# Mutating a nanobody against 2-C-methyl-D-erythritol 2,4-cyclodiphosphate synthase

The target is 2-C-methyl-D-erythritol 2,4-cyclodiphosphate synthase from Porphyromonas gingivalis.

Target sequence: MKKPFRIGFGFDVHRLSEGYPLWMGGVRLEHSKGLEGHSDADVLIHAICDALLGAAALRDIGYHFPPSDPQYKGIDSKILLARAMELVRSQGYELGNIDATIAAEQPKLNPHIPDMQRVLAEVIQVEVSDISLKATTTEKLGFTGREEGISAYAVALLIAAV

Starting nanobody, numbered sequentially along the chain: EVQLVESGGRLVRTGGSLRLSCAASGFIESIFLVGWFRQAPGKEREVVAAIVPNIGIPTHASFVKGRFTISRDNAKNTVYLQMNSLKPEDTAVYYCAAILGFSGLFDIRYDYWGQGTQVTVSS

Modelled complex:
Amino acid sequence: MKKPFRIGFGFDVHRLSEGYPLWMGGVRLEHSKGLEGHSDADVLIHAICDALLGAAALRDIGYHFPPSDPQYKGIDSKILLARAMELVRSQGYELGNIDATIAAEQPKLNPHIPDMQRVLAEVIQVEVSDISLKATTTEKLGFTGREEGISAYAVALLIAAV
Amino acid sequence: EVQLVESGGRLVRTGGSLRLSCAASGFIESIFLVGWFRQAPGKEREVVAAIVPNIGIPTHASFVKGRFTISRDNAKNTVYLQMNSLKPEDTAVYYCAAILGFSGLFDIRYDYWGQGTQVTVSS
Repeated sequence: MKKPFRIGFGFDVHRLSEGYPLWMGGVRLEHSKGLEGHSDADVLIHAICDALLGAAALRDIGYHFPPSDPQYKGIDSKILLARAMELVRSQGYELGNIDATIAAEQPKLNPHIPDMQRVLAEVIQVEVSDISLKATTTEKLGFTGREEGISAYAVALLIAAV
Repeated sequence: EVQLVESGGRLVRTGGSLRLSCAASGFIESIFLVGWFRQAPGKEREVVAAIVPNIGIPTHASFVKGRFTISRDNAKNTVYLQMNSLKPEDTAVYYCAAILGFSGLFDIRYDYWGQGTQVTVSS
């Protein structure tokens, strides 16, 4: 009998720099800086993918999508999320819920959270109420407070499918 | 097996429009992702757009976003690339490619490729 519940945790961070687009939770945000990376550098989606992969005991996104592989250049993180969910489902699990936090000094993320929830729920094929997103500053402390980077933390619960 | 056949490439003027088609056949239920790529002479092949056909999630490379739109018609097992406001630098062979659904590996490598269709944009 497979375990009825599994949990996973994901963490990701990307440098915030001029000349890059800012993608967050599958939504393009207007800002003077964006996140550096080999994909669209969507730090929230990457943390969620790591939570999903972790819950399935399948390592992390960096293991599966090495930055040195040119076929992954420019890939949209929503595709990575869809693939992670396909894998989870192939192992006989469904998503219970996700709870995630974004740590960013700027831009202000709270106005965009409902759109992010909608996009993520569409990609995962679950209810919006299964996805909880939160944003916080670090009180102007550290690399987050200096606007040098944005980090994200995610927890995912998997439930054995019937 | 999956087979992909591109069509619709031709000569068009700068500023013109063109729609490419990628028709899929064979074990099409197994397709996870369909992508459009292009390769100009002497350049590396680059991704233009991709779509997850079963859920309809599209993505576009940043250099063509706003001018090109990927879409699907699942009844015809066909993925389209609508190309608007064409420029001479869009001249390339355009390829359709597919990634199959999960069968034991967490991999997004494109394993199936069409033969390509030539798009030429003149002044």

All structures and effects on binding described here are computed predictions, and none has been checked by experiment.

## 1. T59A + G101R

In the binder, T59 of CDR2 rests against target D76 and I79, while G101 of CDR3 just grazes target R83 and E86. The variant scores above the starting design and becomes the running best.

A59 keeps the same neighbors, and R101 lies against target E86. A long, positive side chain beside a glutamate plausibly explains the gain, although neither mutation is tested alone.

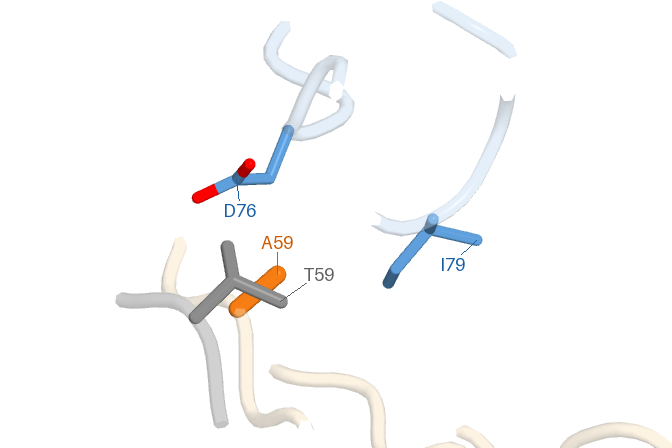
T59A beside target D76 and I79, with the old side chain in gray, the new one in orange and target residues in blue. Each close-up shows one of several predicted models, with close polar atoms joined by dashes; the discussion ignores those that don't recur across predictions.

## 2. I99E + L105S

Binder I99 lightly brushes target R83, and binder L105 has similarly faint contact with R83 and L87. The pair is predicted to be harmful, so the running best stays.

E99 forms a salt bridge with target R83, and binder R101 gains one with target E86, while S105 has no lasting contact. New charge pairs do not guarantee a gain: they may fail to repay the cost of shedding water and giving up two hydrophobic side chains.

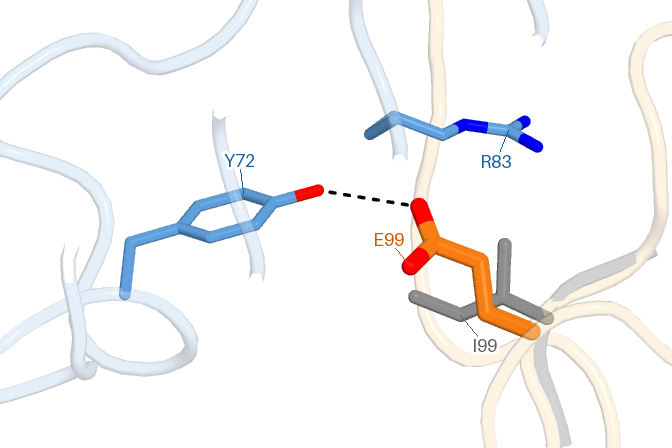
I99E with target Y72 and R83.

## 3. F32W + I57R

F32, in the binder's CDR1, lies on a target helix at A82, R83 and E86. I57, in CDR2, meets target K78, E122 and V123. This variant scores far below the running best and is dropped.

No reliable bound arrangement emerges, so the new contacts are unknown. Tryptophan may be too bulky against the helix, or arginine may sit poorly beside the positive charge of target K78.

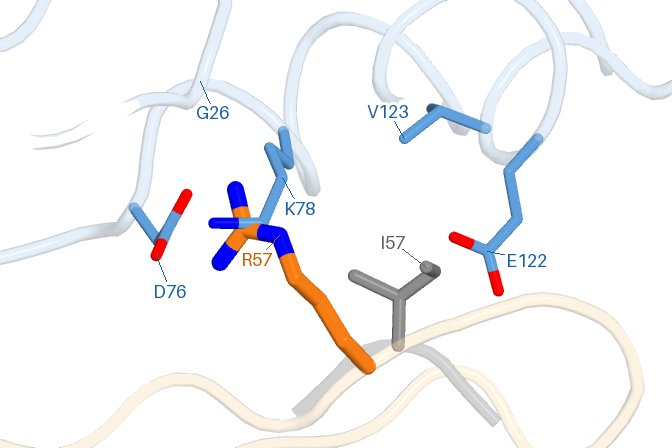
I57R laid onto the earlier design's pose, with target G26, D76, K78, E122 and V123.

## 4. I57Y + R109N

Binder I57 sits against target K78, E122 and V123, whereas binder R109 only skims target Q71 and Y72. Together the mutations are predicted to destabilize the complex greatly, and neither is kept.

The nanobody cannot be placed with confidence. Since I57 is the more closely engaged residue, crowding by the rigid tyrosine ring is a reasonable suspect, but R109N may contribute.

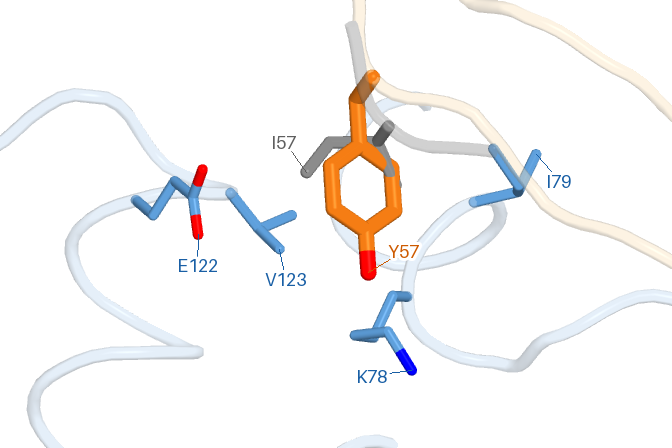
I57Y among target K78, I79, E122 and V123.

## 5. F32Y + I55T

The ring of binder F32 covers target A82, R83 and E86, and binder I55 leans on target V123 and Q125. The combination is predicted to be very harmful, leaving the running best unchanged.

The modeled complex is too uncertain to show contacts. Both mutations put a hydroxyl on a previously nonpolar surface, which could be costly if it is buried without a hydrogen-bond partner.

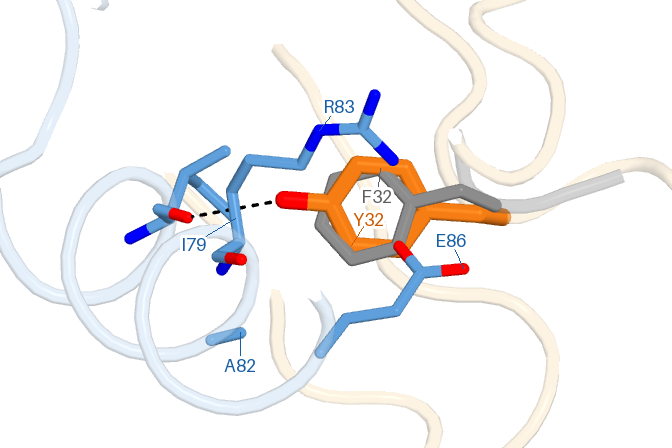
F32Y with target I79, A82, R83 and E86.

## 6. I57L

Binder I57, in contact with target K78, E122 and V123, is exchanged for its isomer. The mutation is predicted to stabilize the complex and joins the running best.

L57 still touches target K78 and V123 but trades E122 for I79. As the only mutation, it earns the credit. Leucine keeps the size and hydrophobicity of isoleucine while branching one carbon farther from the backbone, which probably fits this patch better.

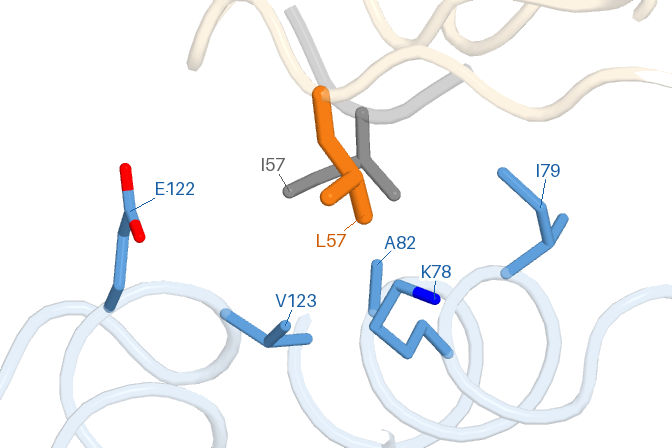
I57L among target K78, I79, A82, E122 and V123.

## 7. V52L + L100Y

Binder V52 is just within reach of target I79 and A82, and binder L100 makes a backbone hydrogen bond with target R83. The variant scores far below the running best and is set aside.

It yields no trustworthy binding pose. Both side chains grow, so they may crowd the interface or distort the binder's own loops. Even a backbone bond can depend on how the attached side chain is accommodated.

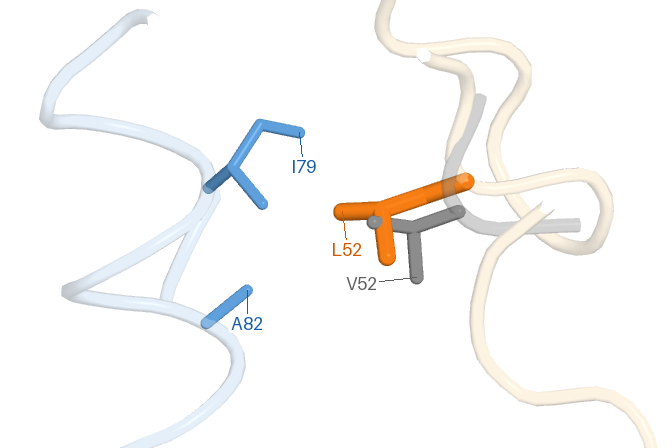
V52L near target I79 and A82.

## 8. S103R

S103, in the binder's CDR3, is hydrogen-bonded to target R83. Arginine here is predicted to be harmful, and the running best retains serine.

R103 finds no stable partner on the target. Binder R101 also loses its contact with target E86, and binder F106 parts from target F65 and R83. A long, positive side chain probably cannot replace a small hydroxyl group beside an arginine, and its displacement seems to disturb the loop.

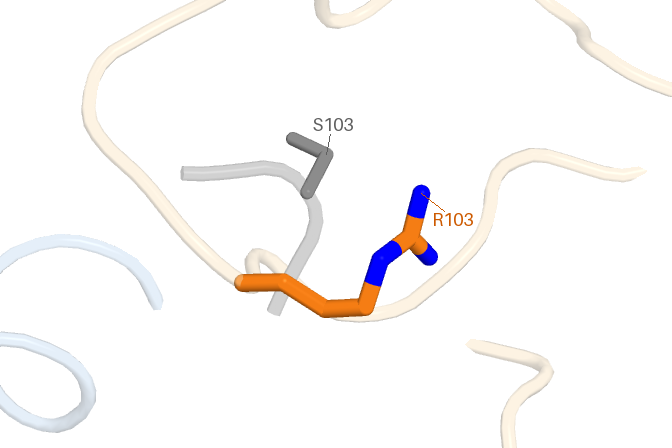
S103R, with the old binder laid onto the new pose and no target residue close enough to be drawn.

## 9. L100D + F102L

Binder L100 has a backbone hydrogen bond with target R83. Binder F102 has one with target E86 and also rests against E86 and S90. The pair scores below the running best and is not carried forward.

The pose shifts, leaving D100 in marginal contact with target R83 and L102 without a consistent partner. Despite new contacts elsewhere, including a salt bridge from binder R101 to target E86, binder F106 leaves target F65, R83 and L87. Either mutation could be unseating CDR3.

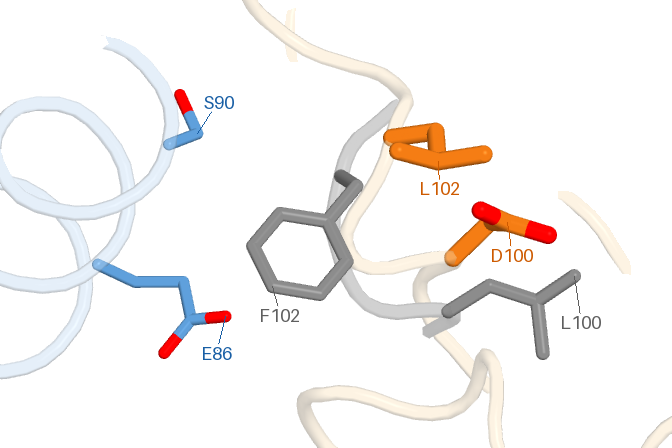
L100D + F102L with target E86 and S90.

## 10. F102Y + F106M

Binder F102 lies against target E86 and S90. Binder F106 nestles among target L53, H64, F65, R83, A84 and L87, with a backbone hydrogen bond to H64. These mutations are predicted to destabilize the complex, so both phenylalanines stay.

Y102 keeps the backbone bond to target E86 and the contact with S90. M106 holds on to target H64 but otherwise moves to L58 and Y63. Flexible methionine likely fills the largely hydrophobic pocket less well than a flat ring, though the tyrosine may share the blame.

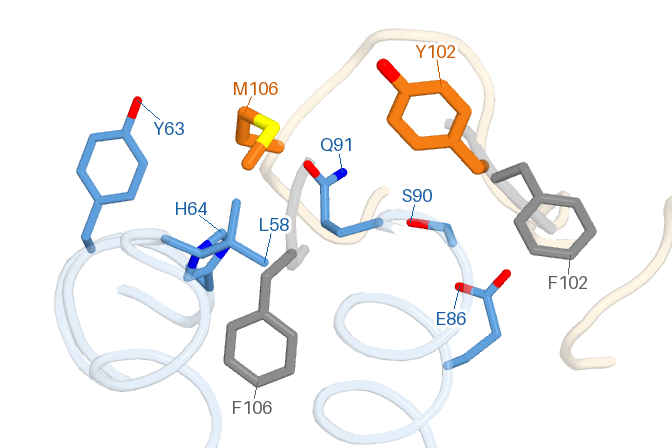
F102Y + F106M, with the old binder laid onto the new pose, near target L58, Y63, H64, E86, S90 and Q91.

## 11. F32H + F106R

Binder F32 contacts target A82, R83 and E86, while binder F106 occupies the pocket around target L53, F65 and A84. Scoring below the running best, this variant is discarded.

H32 keeps its neighbors and adds a hydrogen bond to target R83, but R106 makes no persistent contact. The nanobody shifts, bringing its framework residues F37 and V47 to target Q71 and P70, and its L100 and D107 lose their backbone bonds to target R83. The likely cause is that a charged side chain is unwelcome in the pocket.

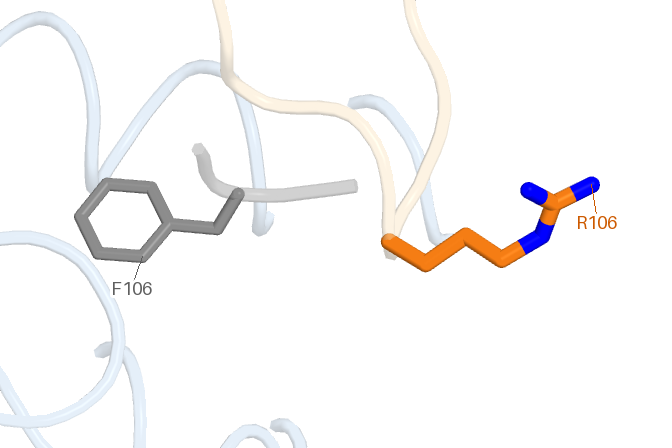
F106R, with the old binder laid onto the new pose and no target residue within drawing range.

## 12. A59T + S103T

Binder A59 touches target D76 and I79, and binder S103 hydrogen-bonds to target R83. Threonine at both positions is predicted to be helpful, and the variant becomes the running best.

Both new residues preserve those contacts. Nearby, binder I108 gains contact with target R83, while binder F106 loses target L87. Threonine's added methyl may steady the loop at 103, or its extra bulk may fit better at 59. Position 59 is now back to its starting residue, a reminder that a mutation in a successful pair need not be useful itself.

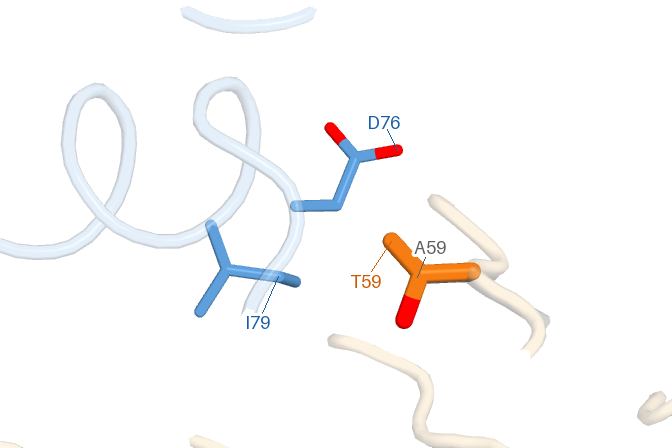
A59T beside target D76 and I79.

## 13. T59K + F106I

Binder T59 sits on target D76 and I79, and binder F106 is now surrounded by target L53, H64, F65, L80, R83 and A84. The pair is predicted to be severely harmful and is rejected.

No dependable pose is available to interpret. Lysine might be too long for its site despite the nearby aspartate, and isoleucine may lack the reach and flat face needed in the pocket.

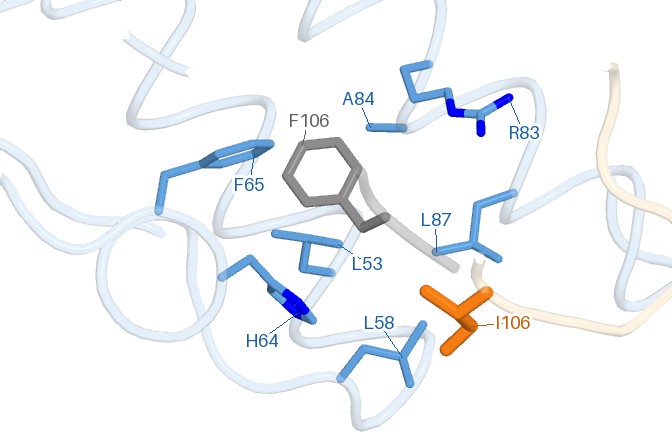
F106I laid onto the earlier design's pose, among target L53, H64, F65, R83, A84 and L87.

## 14. V52I + F102L

Binder V52 grazes target I79 and A82. Binder F102 lies against target S90 and makes a backbone hydrogen bond with E86. The result scores far below the running best, which stands.

I52 only brushes target A82, and L102 turns to target R83, giving up the phenylalanine's contacts. Some contacts form elsewhere, but R83 loses its hydrogen bond with binder T103 and its salt bridge with binder D107. Leucine may be upsetting this polar network, although an effect of V52I cannot be excluded.

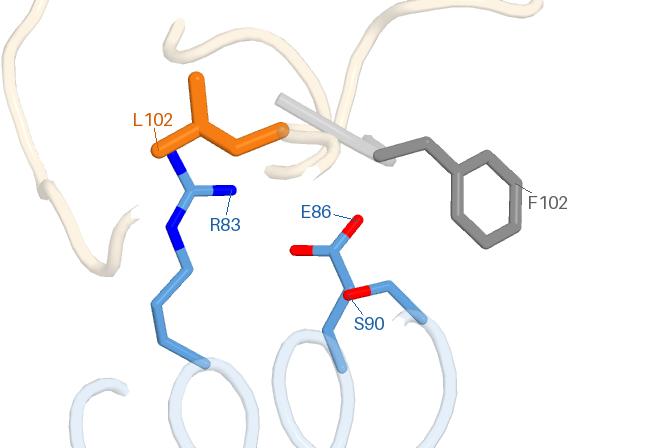
F102L with target R83, E86 and S90.

## 15. L33Y + F106A

L33, in the binder's CDR1, presses against target I79, and binder F106 fills the pocket lined by target L53, F65 and L80. The mutations are predicted to destabilize the complex sharply, and neither is adopted.

The nanobody's position on the target becomes uncertain. Alanine would leave most of the pocket empty, and tyrosine could be too large beside target I79. Either might account for the loss.

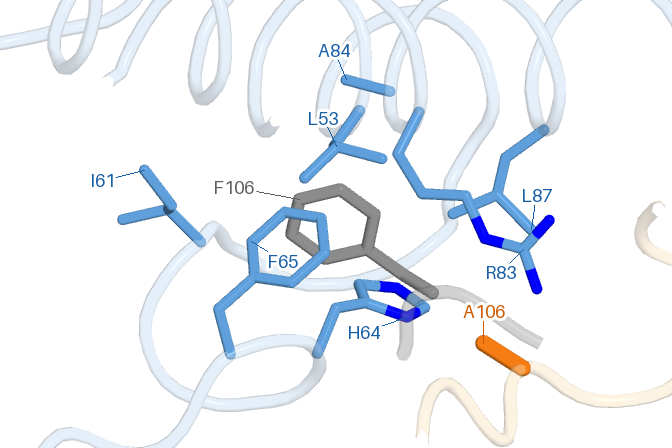
F106A among target L53, I61, H64, F65, R83, A84 and L87.

## 16. F102L + T103S

Binder F102 engages target E86 and S90, while its neighbor T103 hydrogen-bonds to target R83. This variant scores far below the running best and goes no further.

L102 makes only glancing contact with target R83 and E86, and S103 has no steady partner. Binder D107 loses its salt bridge to target R83, though binder R101 gains one to E86. Serine bonds to R83 in earlier designs that have F102, which points toward the leucine, but removing threonine's methyl may add to the cost.

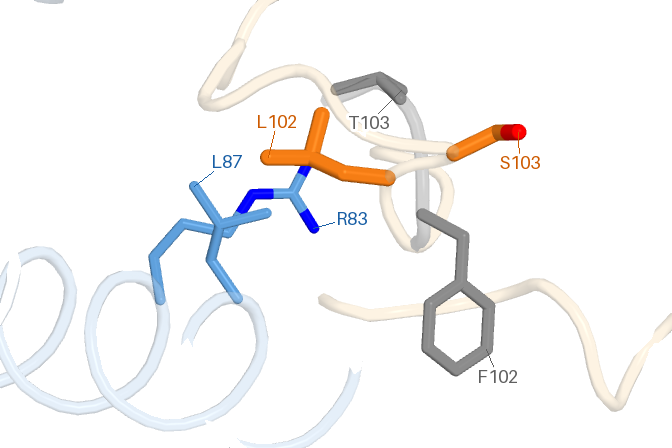
F102L + T103S, with the old binder laid onto the new pose, near target R83 and L87.

## 17. F102L + L105G

Binder F102 meets target E86 and S90, and binder L105 lies at the fringe of target R83 and L87. Changing both is predicted to be very harmful, so the running best is retained.

L102 keeps the backbone bond to target E86 and settles against R83 and L87, while G105 scarcely reaches L87. Target R83 again loses its hydrogen bond with binder T103 and salt bridge with binder D107. Glycine may loosen the loop, but every variant containing F102L scores lower, suggesting that the ring helps organize CDR3.

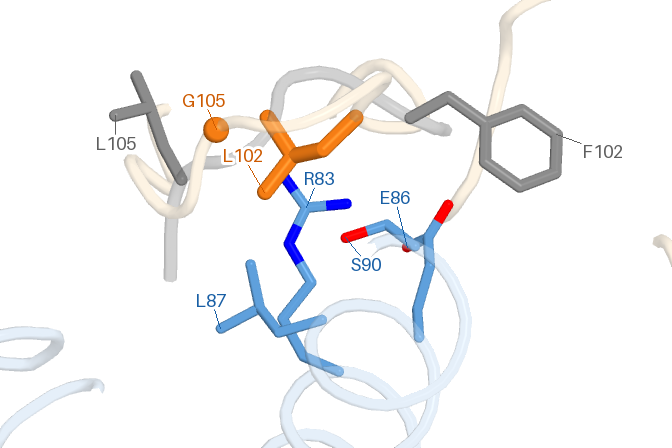
F102L + L105G with target R83, E86, L87 and S90.

## 18. T59V + D107T

Binder T59 contacts target D76 and I79. Binder D107 holds target R83 through a backbone hydrogen bond and a salt bridge. The pair is predicted to destabilize the complex greatly and is not kept.

V59 has the same neighbors as threonine. T107 preserves the backbone bond but has no charge for the salt bridge, and binder T103 also loses its bond to target R83. The missing negative charge is the likeliest explanation, though the hydroxyl lost at 59 may matter too.

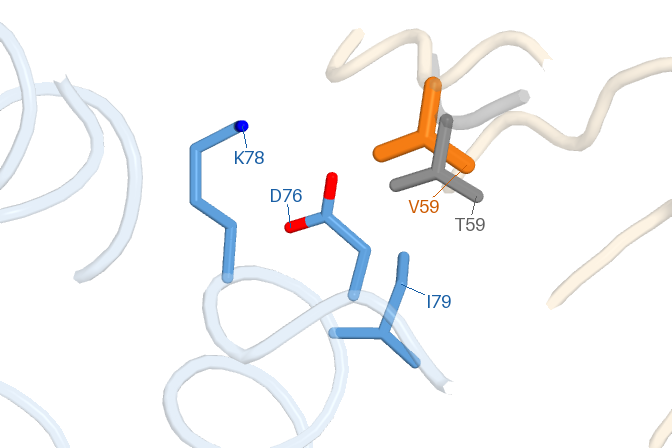
T59V with target D76, K78 and I79.

## The resulting design and what the target wants

The overall best is variant 12, which scores far above the starting nanobody and differs from it by I57L + G101R + S103T.

Final sequence: EVQLVESGGRLVRTGGSLRLSCAASGFIESIFLVGWFRQAPGKEREVVAAIVPNIGLPTHASFVKGRFTISRDNAKNTVYLQMNSLKPEDTAVYYCAAILRFTGLFDIRYDYWGQGTQVTVSS

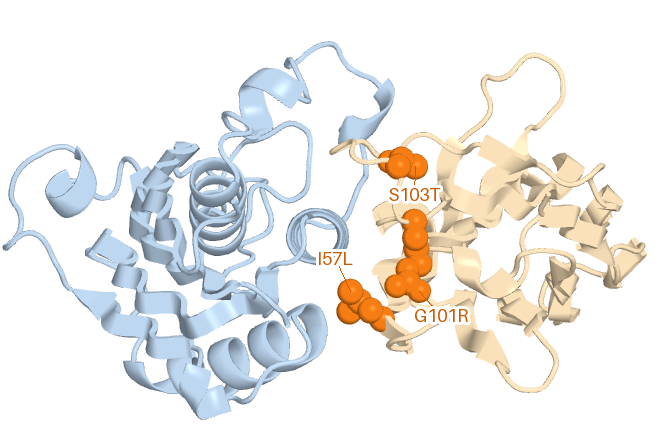
The whole final complex, with the target in pale blue, the binder in pale orange and the side chains that differ from the start as orange spheres.

The predictions favor a binder whose CDR3 fills the pocket around target L53, F65, L80 and A84 while surrounding target R83 with polar partners. In the binder, that means phenylalanine at 106, aspartate at 107, a small hydroxyl side chain at 103 and an intact backbone bond at 100. Binder R101 and F102 cover target E86 and S90, and binder I108 adds hydrophobic contact with target F65 and I75.

In CDR1 and CDR2, the predictions favor mostly nonpolar side chains of closely matched size: F32 against the target helix, L33 on target I79, I55 by target V123, and leucine over isoleucine at 57. A small residue at 59 suits target D76 and I79.

They disfavor arginine at binder position 103, along with variants that replace the phenylalanines at 32, 102 or 106, put a bulky residue at 57 or remove the charge at 107. Extra salt bridges do not appear to make up for a disturbed CDR3. Only I57L and S103R are assessed alone, so the other preferences are inferences from paired mutations and modeled contacts.